# Mutating a helical minibinder against a Chlorobiaceae DUF6794 protein

The target is a DUF6794 domain-containing protein from Chlorobiaceae, and the sequence used here may be just one domain of it. The site is a mostly helical surface, with exposed hydrophobic side chains bordered by polar and acidic ones.

Target sequence: MPDPSLWPKTIDDAVERVIASMSEKEKSELGNSSEKELINFHFGLGWVIRNEFGLYQGNDALLKACARSRFNTFESLIFMNDPDEASGFIIEEVWKRLKRDAQTMSQRLIS

Starting binder, 73 residues: SMTPKEFEISFKANAADLFQQIAIAKAEGKTPEAKLSIRRVKRDIKKLEQALEVNGTFPGADKIIKGLKEAAQ

The two are predicted to dock like this:
Amino acid sequence: MPDPSLWPKTIDDAVERVIASMSEKEKSELGNSSEKELINFHFGLGWVIRNEFGLYQGNDALLKACARSRFNTFESLIFMNDPDEASGFIIEEVWKRLKRDAQTMSQRLIS
Amino acid sequence: SMTPKEFEISFKANAADLFQQIAIAKAEGKTPEAKLSIRRVKRDIKKLEQALEVNGTFPGADKIIKGLKEAAQ
Repeated sequence: MPDPSLWPKTIDDAVERVIASMSEKEKSELGNSSEKELINFHFGLGWVIRNEFGLYQGNDALLKACARSRFNTFESLIFMNDPDEASGFIIEEVWKRLKRDAQTMSQRLIS
Repeated sequence: SMTPKEFEISFKANAADLFQQIAIAKAEGKTPEAKLSIRRVKRDIKKLEQALEVNGTFPGADKIIKGLKEAAQ
């Protein structure tokens, strides 16, 4: 059972923990995905995020952070208790980080 | 990105898990926990439908979705 005191409370911490837990193959699969294909991670990575980061068990700090980063003030009040949206947002942020890193690696190979 | 066959296998595995979750929730009766589980399954059925739109459908996919929706009622 996850210890609530150990749940990530910020988007950056959540993203870093997800990336640290992924194999190189998993990182490549996610990083090479299109934005539309991110739905394919809902049941795998998304499930892990929702359950291990306490999104169903009251990790309001992370839920609020995700909602406020993605939506305007009014919408964030509506969606701040939505684990599906929060895990989707975290996956998207991981995806952006991995795409950026892949582009940097290609530039180094050219030089 | 998944091949069509890899997607079909993944979809069927996820659907089988959802059928099992429904059966467990129905066996528990009308407790708050069972009702919450059914609500979460209904949201996951919609995610499976989205996955079909992105990855393409396959023979029998619509029957599986219909079966899940009927089971979750």

All the structures and binding outcomes below come from computation, and none has been measured.

In the starting model, the binder's second helix does most of the work, lying across target Ile39, His42 and Phe43. Toward one end it meets target Tyr56 and the acidic Asp82 and Asp84, and toward the other it meets target Lys36, Glu37 and Asn40. Each step makes one mutation in the baseline, meaning the best design so far, and is judged against it.

## Step 1: Val54→Trp

The Val54→Trp variant is predicted to bind far worse than the baseline. Binder Val54 sits late in helix 2, against target Lys36, Glu37 and Ile39. With tryptophan there, the binder can no longer be placed reliably on the target. The likely reading is that an indole ring is too bulky for a spot that suits a compact side chain. Valine stays.

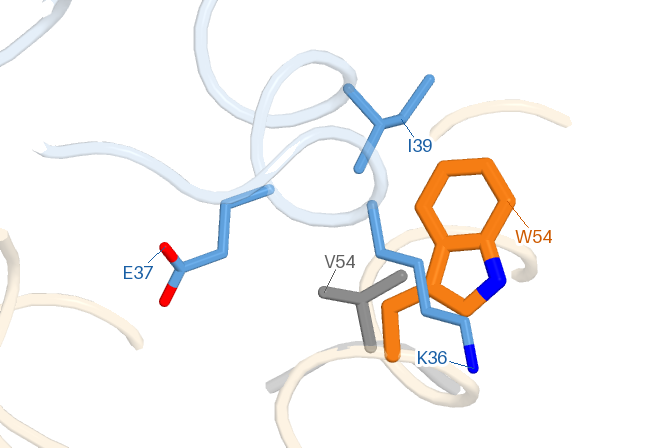
Val54→Trp overlaid on the earlier design's pose, with the old side chain in gray, the new one in orange and target Lys36, Glu37 and Ile39 in blue. Each close-up shows one of several predicted models, with close polar atoms joined by dashes; the text goes by what most predictions agree on, which may be fewer bonds.

## Step 2: Lys47→Leu

With Lys47→Leu, the modelled binding is much weaker than the baseline's. Binder Lys47, in the middle of helix 2, lies against target Ile39, His42 and Phe43, whereas the leucine variant has no dependable bound arrangement. Lysine offers a long hydrocarbon stem with a charged tip. Leucine probably lacks both the reach and the charge for a hydrophobic patch with acidic neighbours, and it is dropped.

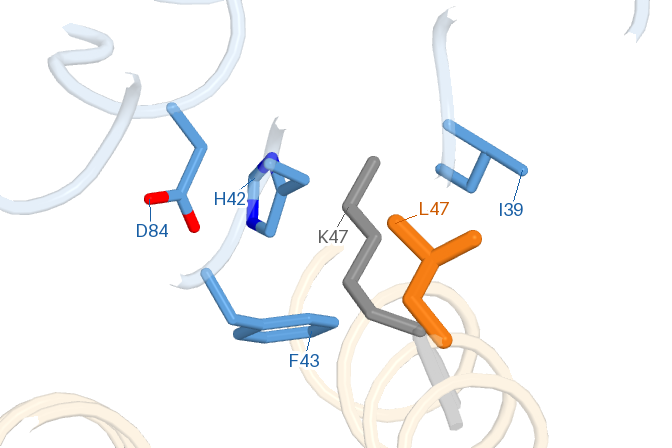
Lys47→Leu beside target Ile39, His42, Phe43 and Asp84.

## Step 3: Ala51→Ser

Predicted affinity after Ala51→Ser stays at about the baseline level. Binder Ala51, on helix 2, only grazes target Ile39 and Asn40, and serine does the same. The extra hydroxyl seems to add too little reach to engage either residue, so the baseline keeps alanine.

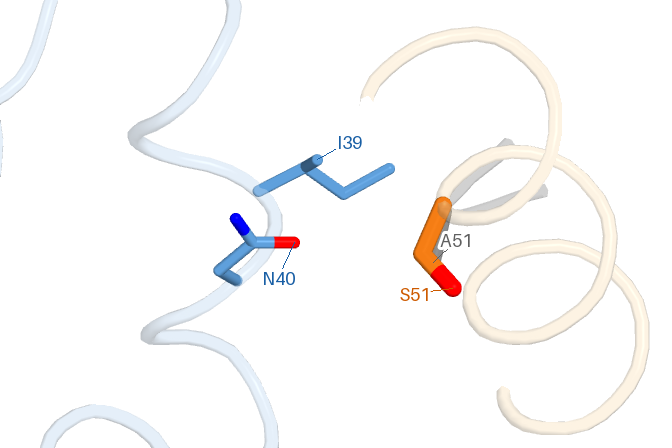
Ala51→Ser with target Ile39 and Asn40.

## Step 4: Asp44→Val

Following Asp44→Val, computed binding is sharply reduced. Binder Asp44, on helix 2, hydrogen bonds to target His42 and rests on Phe43, although it also sits near the like charge of target Asp84. Valine removes that possible repulsion, yet gives no convincing complex. Either the lost hydrogen bond or valine's shape could be responsible, and this step cannot separate them. Aspartate is retained.

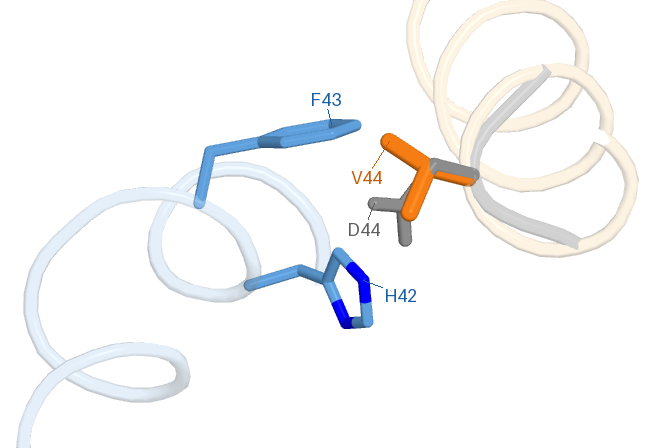
Asp44→Val overlaid on the earlier design's pose, with target His42 and Phe43.

## Step 5: Arg40→Met

In silico, the affinity of the Arg40→Met variant declines relative to the baseline. Binder Arg40, early in helix 2, leans on Tyr56 in a target loop, while the methionine variant's position on the target is uncertain. Methionine is also long and flexible, so the missing polar end may be what matters. The mutation is set aside.

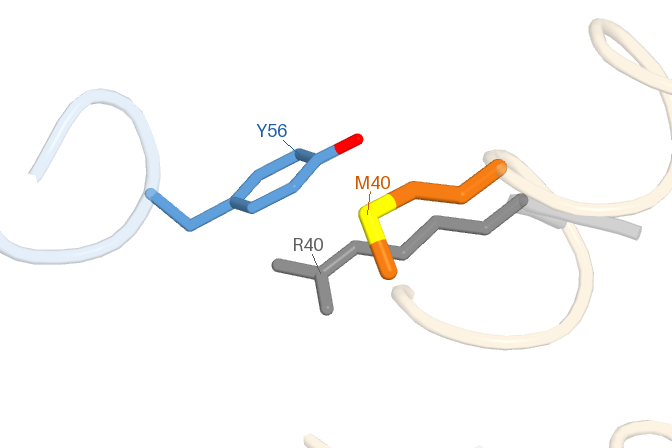
Arg40→Met next to target Tyr56.

## Step 6: Ala51→Ile

The Ala51→Ile variant far outperforms the baseline in predicted binding. Where alanine hardly reaches target Ile39 and Asn40, isoleucine packs against Ile39 and Phe43. It plausibly fills a gap and buries hydrophobic surface that both alanine and serine leave open.

Nearby contacts shift too: binder Lys47 and Gln50 lose touch with target Ile39, and Lys47 now meets target Asp84. The Ile51 design becomes the baseline.

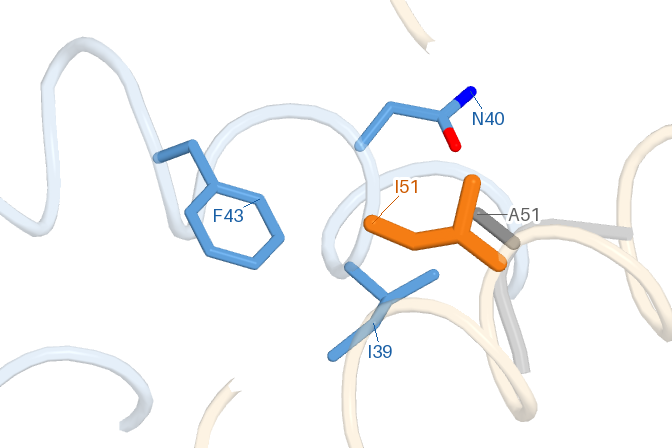
Ala51→Ile with target Ile39, Asn40 and Phe43.

## Step 7: Arg40→Ile

The binder carrying Arg40→Ile is expected to bind more weakly than the new baseline. Both side chains touch target Tyr56, so the contacts alone do not explain the loss. Together with the methionine result, it suggests that a purely nonpolar side chain is a poor fit here. Arg40 remains.

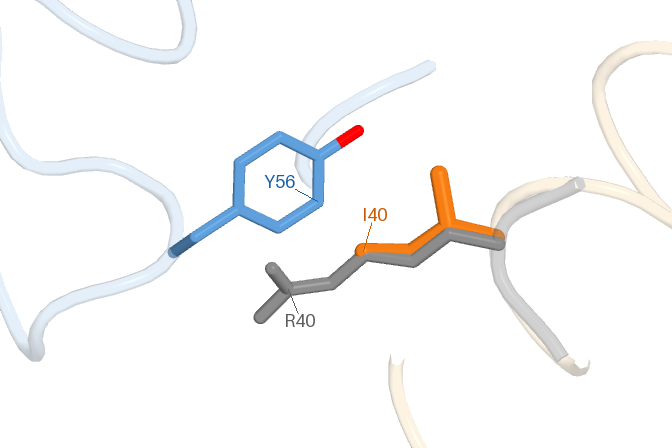
Arg40→Ile alongside target Tyr56.

## Step 8: Ser37→Thr

Modelled affinity is roughly maintained after Ser37→Thr. Neither side chain makes a lasting contact with the target from this position on helix 2, so a conservative swap has little to act on. Binder Lys47 loses its contact with target Asp84 at no evident cost. The mutation is not carried forward.

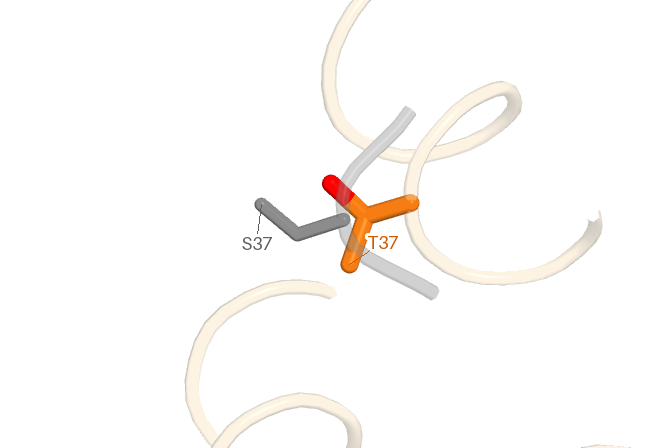
Ser37→Thr, with no target residue near enough to be drawn.

## Step 9: Asp44→Ile

After Asp44→Ile, predicted binding drops steeply. The baseline has binder Asp44 bonded to target His42 and resting on Phe43, but the variant yields no trustworthy pose, even with Ile51 present. Isoleucine and valine both branch at the beta carbon, right beside the backbone, which makes shape a suspect. Both also remove the hydrogen bond, so the cause remains open. The baseline is unchanged.

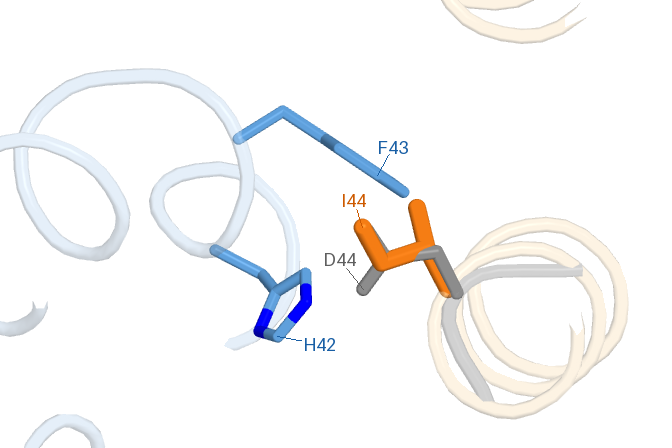
Asp44→Ile overlaid on the earlier design's pose, with target His42 and Phe43.

## Step 10: Arg43→Gly

The computed affinity of the Arg43→Gly variant improves over the baseline. That is surprising, because binder Arg43 on helix 2 forms salt bridges with target Asp82 and Asp84, while glycine only brushes Asp84 and is usually unfavourable in a helix.

The explanation may lie one turn along, where binder Lys47 regains its contact with target Ile39 and forms a new salt bridge with target Glu85. Removing the arginine perhaps lets Lys47 settle into a better position, outweighing the lost ion pairs. Gly43 joins Ile51 in the baseline.

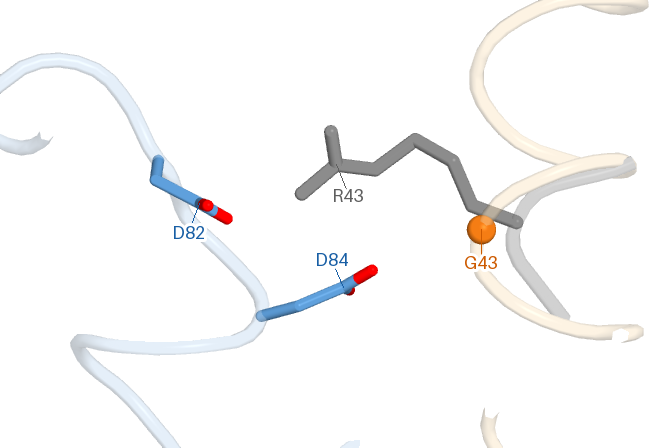
Arg43→Gly with target Asp82 and Asp84.

## Step 11: Arg40→Gln

Predicted binding of the Arg40→Gln variant parallels the baseline. Glutamine lies against target Tyr56, as arginine does, so a positive charge appears unnecessary in this background. A fairly long side chain with a polar end would fit all the results at this position, though methionine and isoleucine were each tested on a different baseline. With no clear gain, arginine stays.

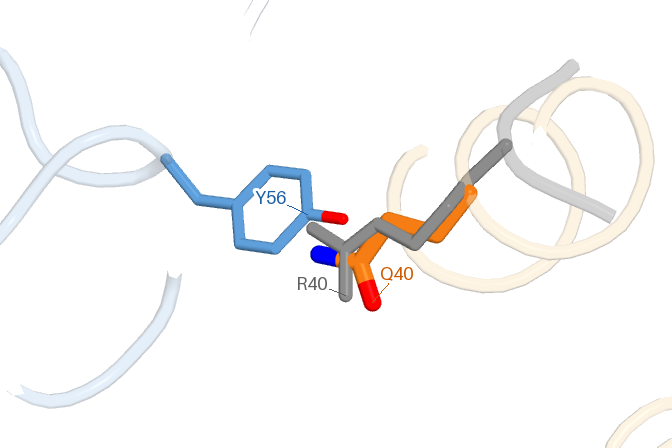
Arg40→Gln beside target Tyr56.

## Step 12: Leu48→Phe

With Leu48→Phe, the binder is predicted to hold the target less tightly than the baseline does. Binder Leu48, on helix 2, contacts target Phe43, and so does the phenylalanine, leaving no obvious cause in the contacts. Two aromatic rings can pair well, but the larger, stiffer side chain may fit awkwardly here. Leucine is kept.

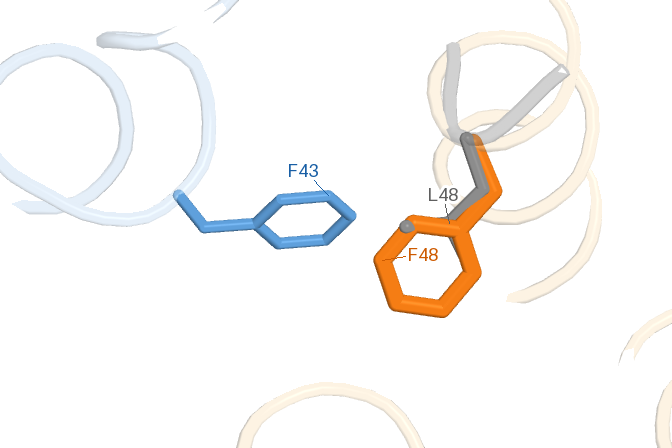
Leu48→Phe with target Phe43.

## Step 13: Asp44→Leu

Computed affinity after Asp44→Leu holds at about the baseline level. Leucine keeps the contact with target Phe43, gives up the hydrogen bond to His42 and removes the negative charge near Asp84. Binder Arg40 also gains a hydrogen bond to the backbone of target Tyr56.

These changes may roughly cancel, and the His42 bond is evidently replaceable in this background. Leucine brings no clear advantage, however, so Asp44 remains.

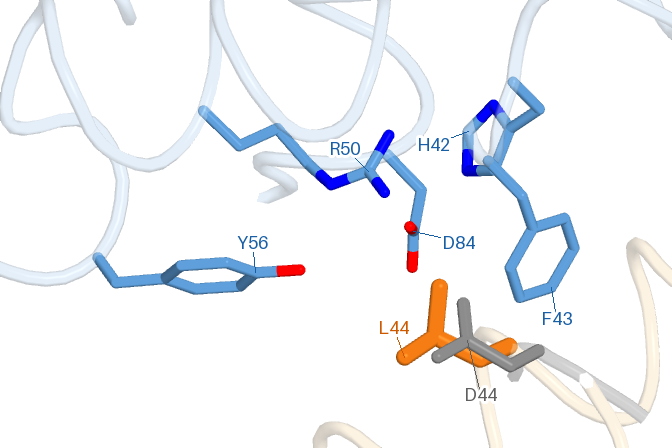
Asp44→Leu among target His42, Phe43, Arg50, Tyr56 and Asp84.

## Step 14: Asp44→Ile with Gly43 present

When Asp44→Ile is made in the current baseline, modelled binding is greatly reduced. In place of aspartate's contacts with target His42 and Phe43, there is again no reliable complex to inspect.

This is a useful comparison, since leucine and isoleucine are isomers, now tested in the same background, and only leucine is tolerated. That points to beta branching, shared with valine, which may crowd the interface or strain the helix. The mutation is rejected.

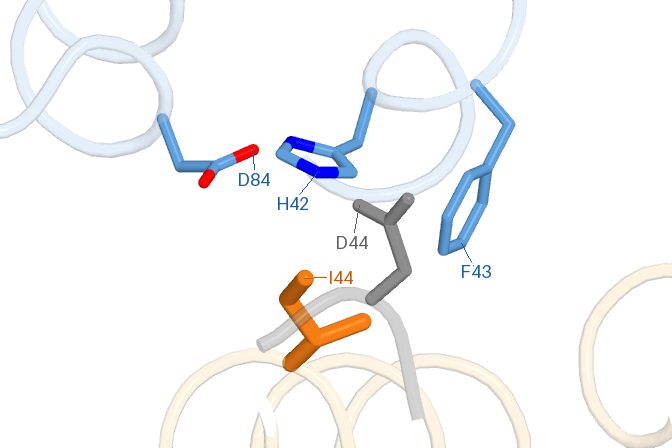
Asp44→Ile with target His42, Phe43 and Asp84.

## Step 15: Asn55→Asp

In silico, affinity with Asn55→Asp falls below the baseline. Binder Asn55, at the far end of helix 2, hydrogen bonds to target Asn40. Aspartate also makes such a bond, so the cause is not a missing contact. The added negative charge may be unwelcome near an acidic surface, or costly to strip of water. Asparagine stays.

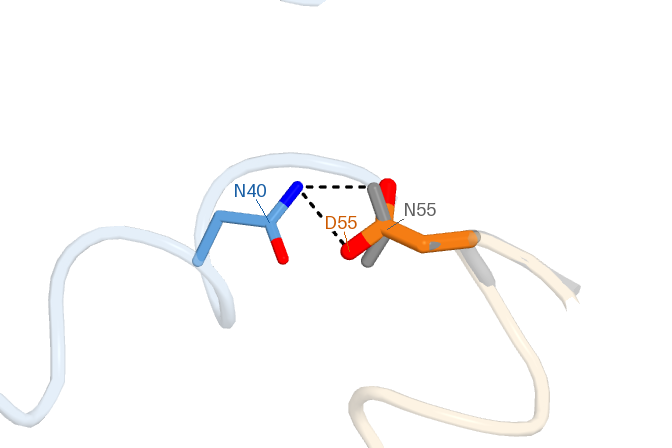
Asn55→Asp next to target Asn40.

## Step 16: Val54→Met

The Val54→Met variant underperforms the baseline in predicted binding. In this baseline, binder Val54 touches target Glu37 and Ile39. Methionine keeps both and reaches Lys36 too, a reminder that touching more of the target need not help. As with tryptophan, the result suggests that this spot prefers a compact side chain. Valine is retained.

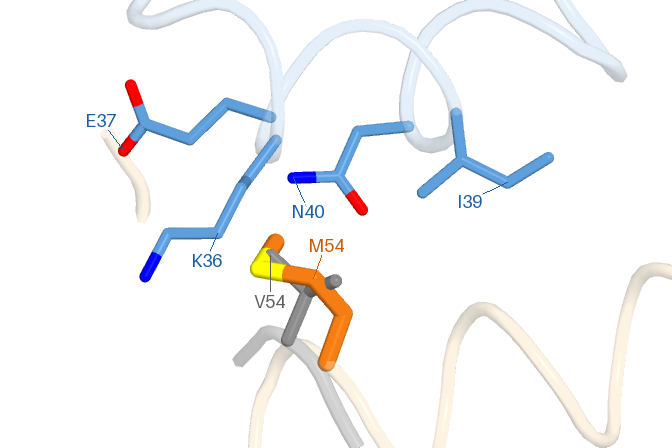
Val54→Met with target Lys36, Glu37, Ile39 and Asn40.

## Step 17: Leu48→Ala

The binder with Leu48→Ala is expected to bind about as strongly as the baseline. Alanine still touches target Phe43, and binder Leu18 now contacts that ring as well, possibly making up for the lost bulk. Position 48 thus seems to tolerate shrinking better than enlargement. The baseline keeps leucine.

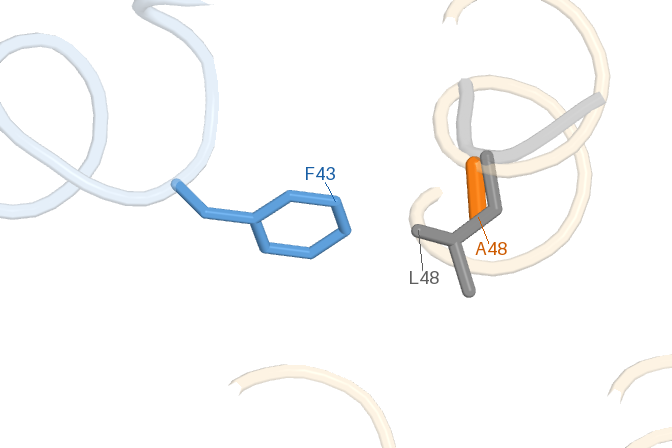
Leu48→Ala beside target Phe43.

## The final design and what this target wants

The best design combines Ala51→Ile and Arg43→Gly. It is predicted to bind far better than the starting design, and its interface is modelled with confidence.

Final sequence: SMTPKEFEISFKANAADLFQQIAIAKAEGKTPEAKLSIRRVKGDIKKLEQILEVNGTFPGADKIIKGLKEAAQ

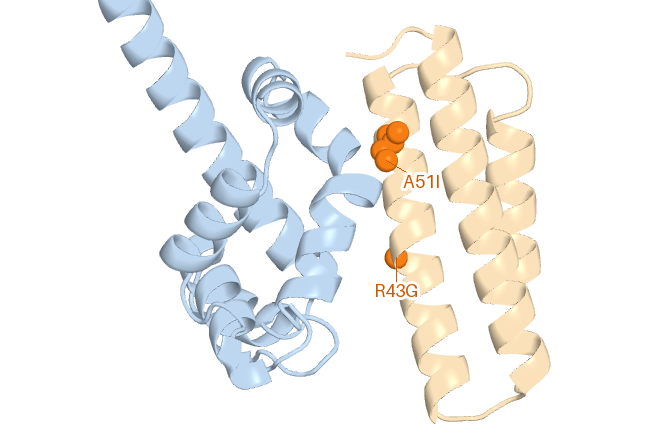
The whole final complex, with the target in pale blue, the binder in pale orange and the changes Arg43→Gly and Ala51→Ile marked as orange spheres.

Above all, the predictions favor a helix that covers target Ile39 and Phe43. On the binder, that calls for a substantial aliphatic side chain at position 51, where isoleucine gives the largest gain and alanine or serine barely reaches. They also favor lysine at 47, whose stem lies over the hydrophobic patch while its tip pairs with target Glu85. Glycine is preferred to arginine at binder position 43, possibly because it helps that lysine settle.

Around this core, the favored binder has a compact valine at 54, a neutral asparagine at 55 to bond with target Asn40, and a long, polar-ended arginine or glutamine at 40 against target Tyr56. Binder Asn14 on helix 1 and positions 44 and 48 complete the packing around target Phe43, with aspartate or leucine accepted at 44 and leucine or alanine at 48.

The predictions argue against beta-branched residues at binder position 44, leucine at 47, extra bulk at 48 or 54, nonpolar replacements at 40 and a negative charge at 55.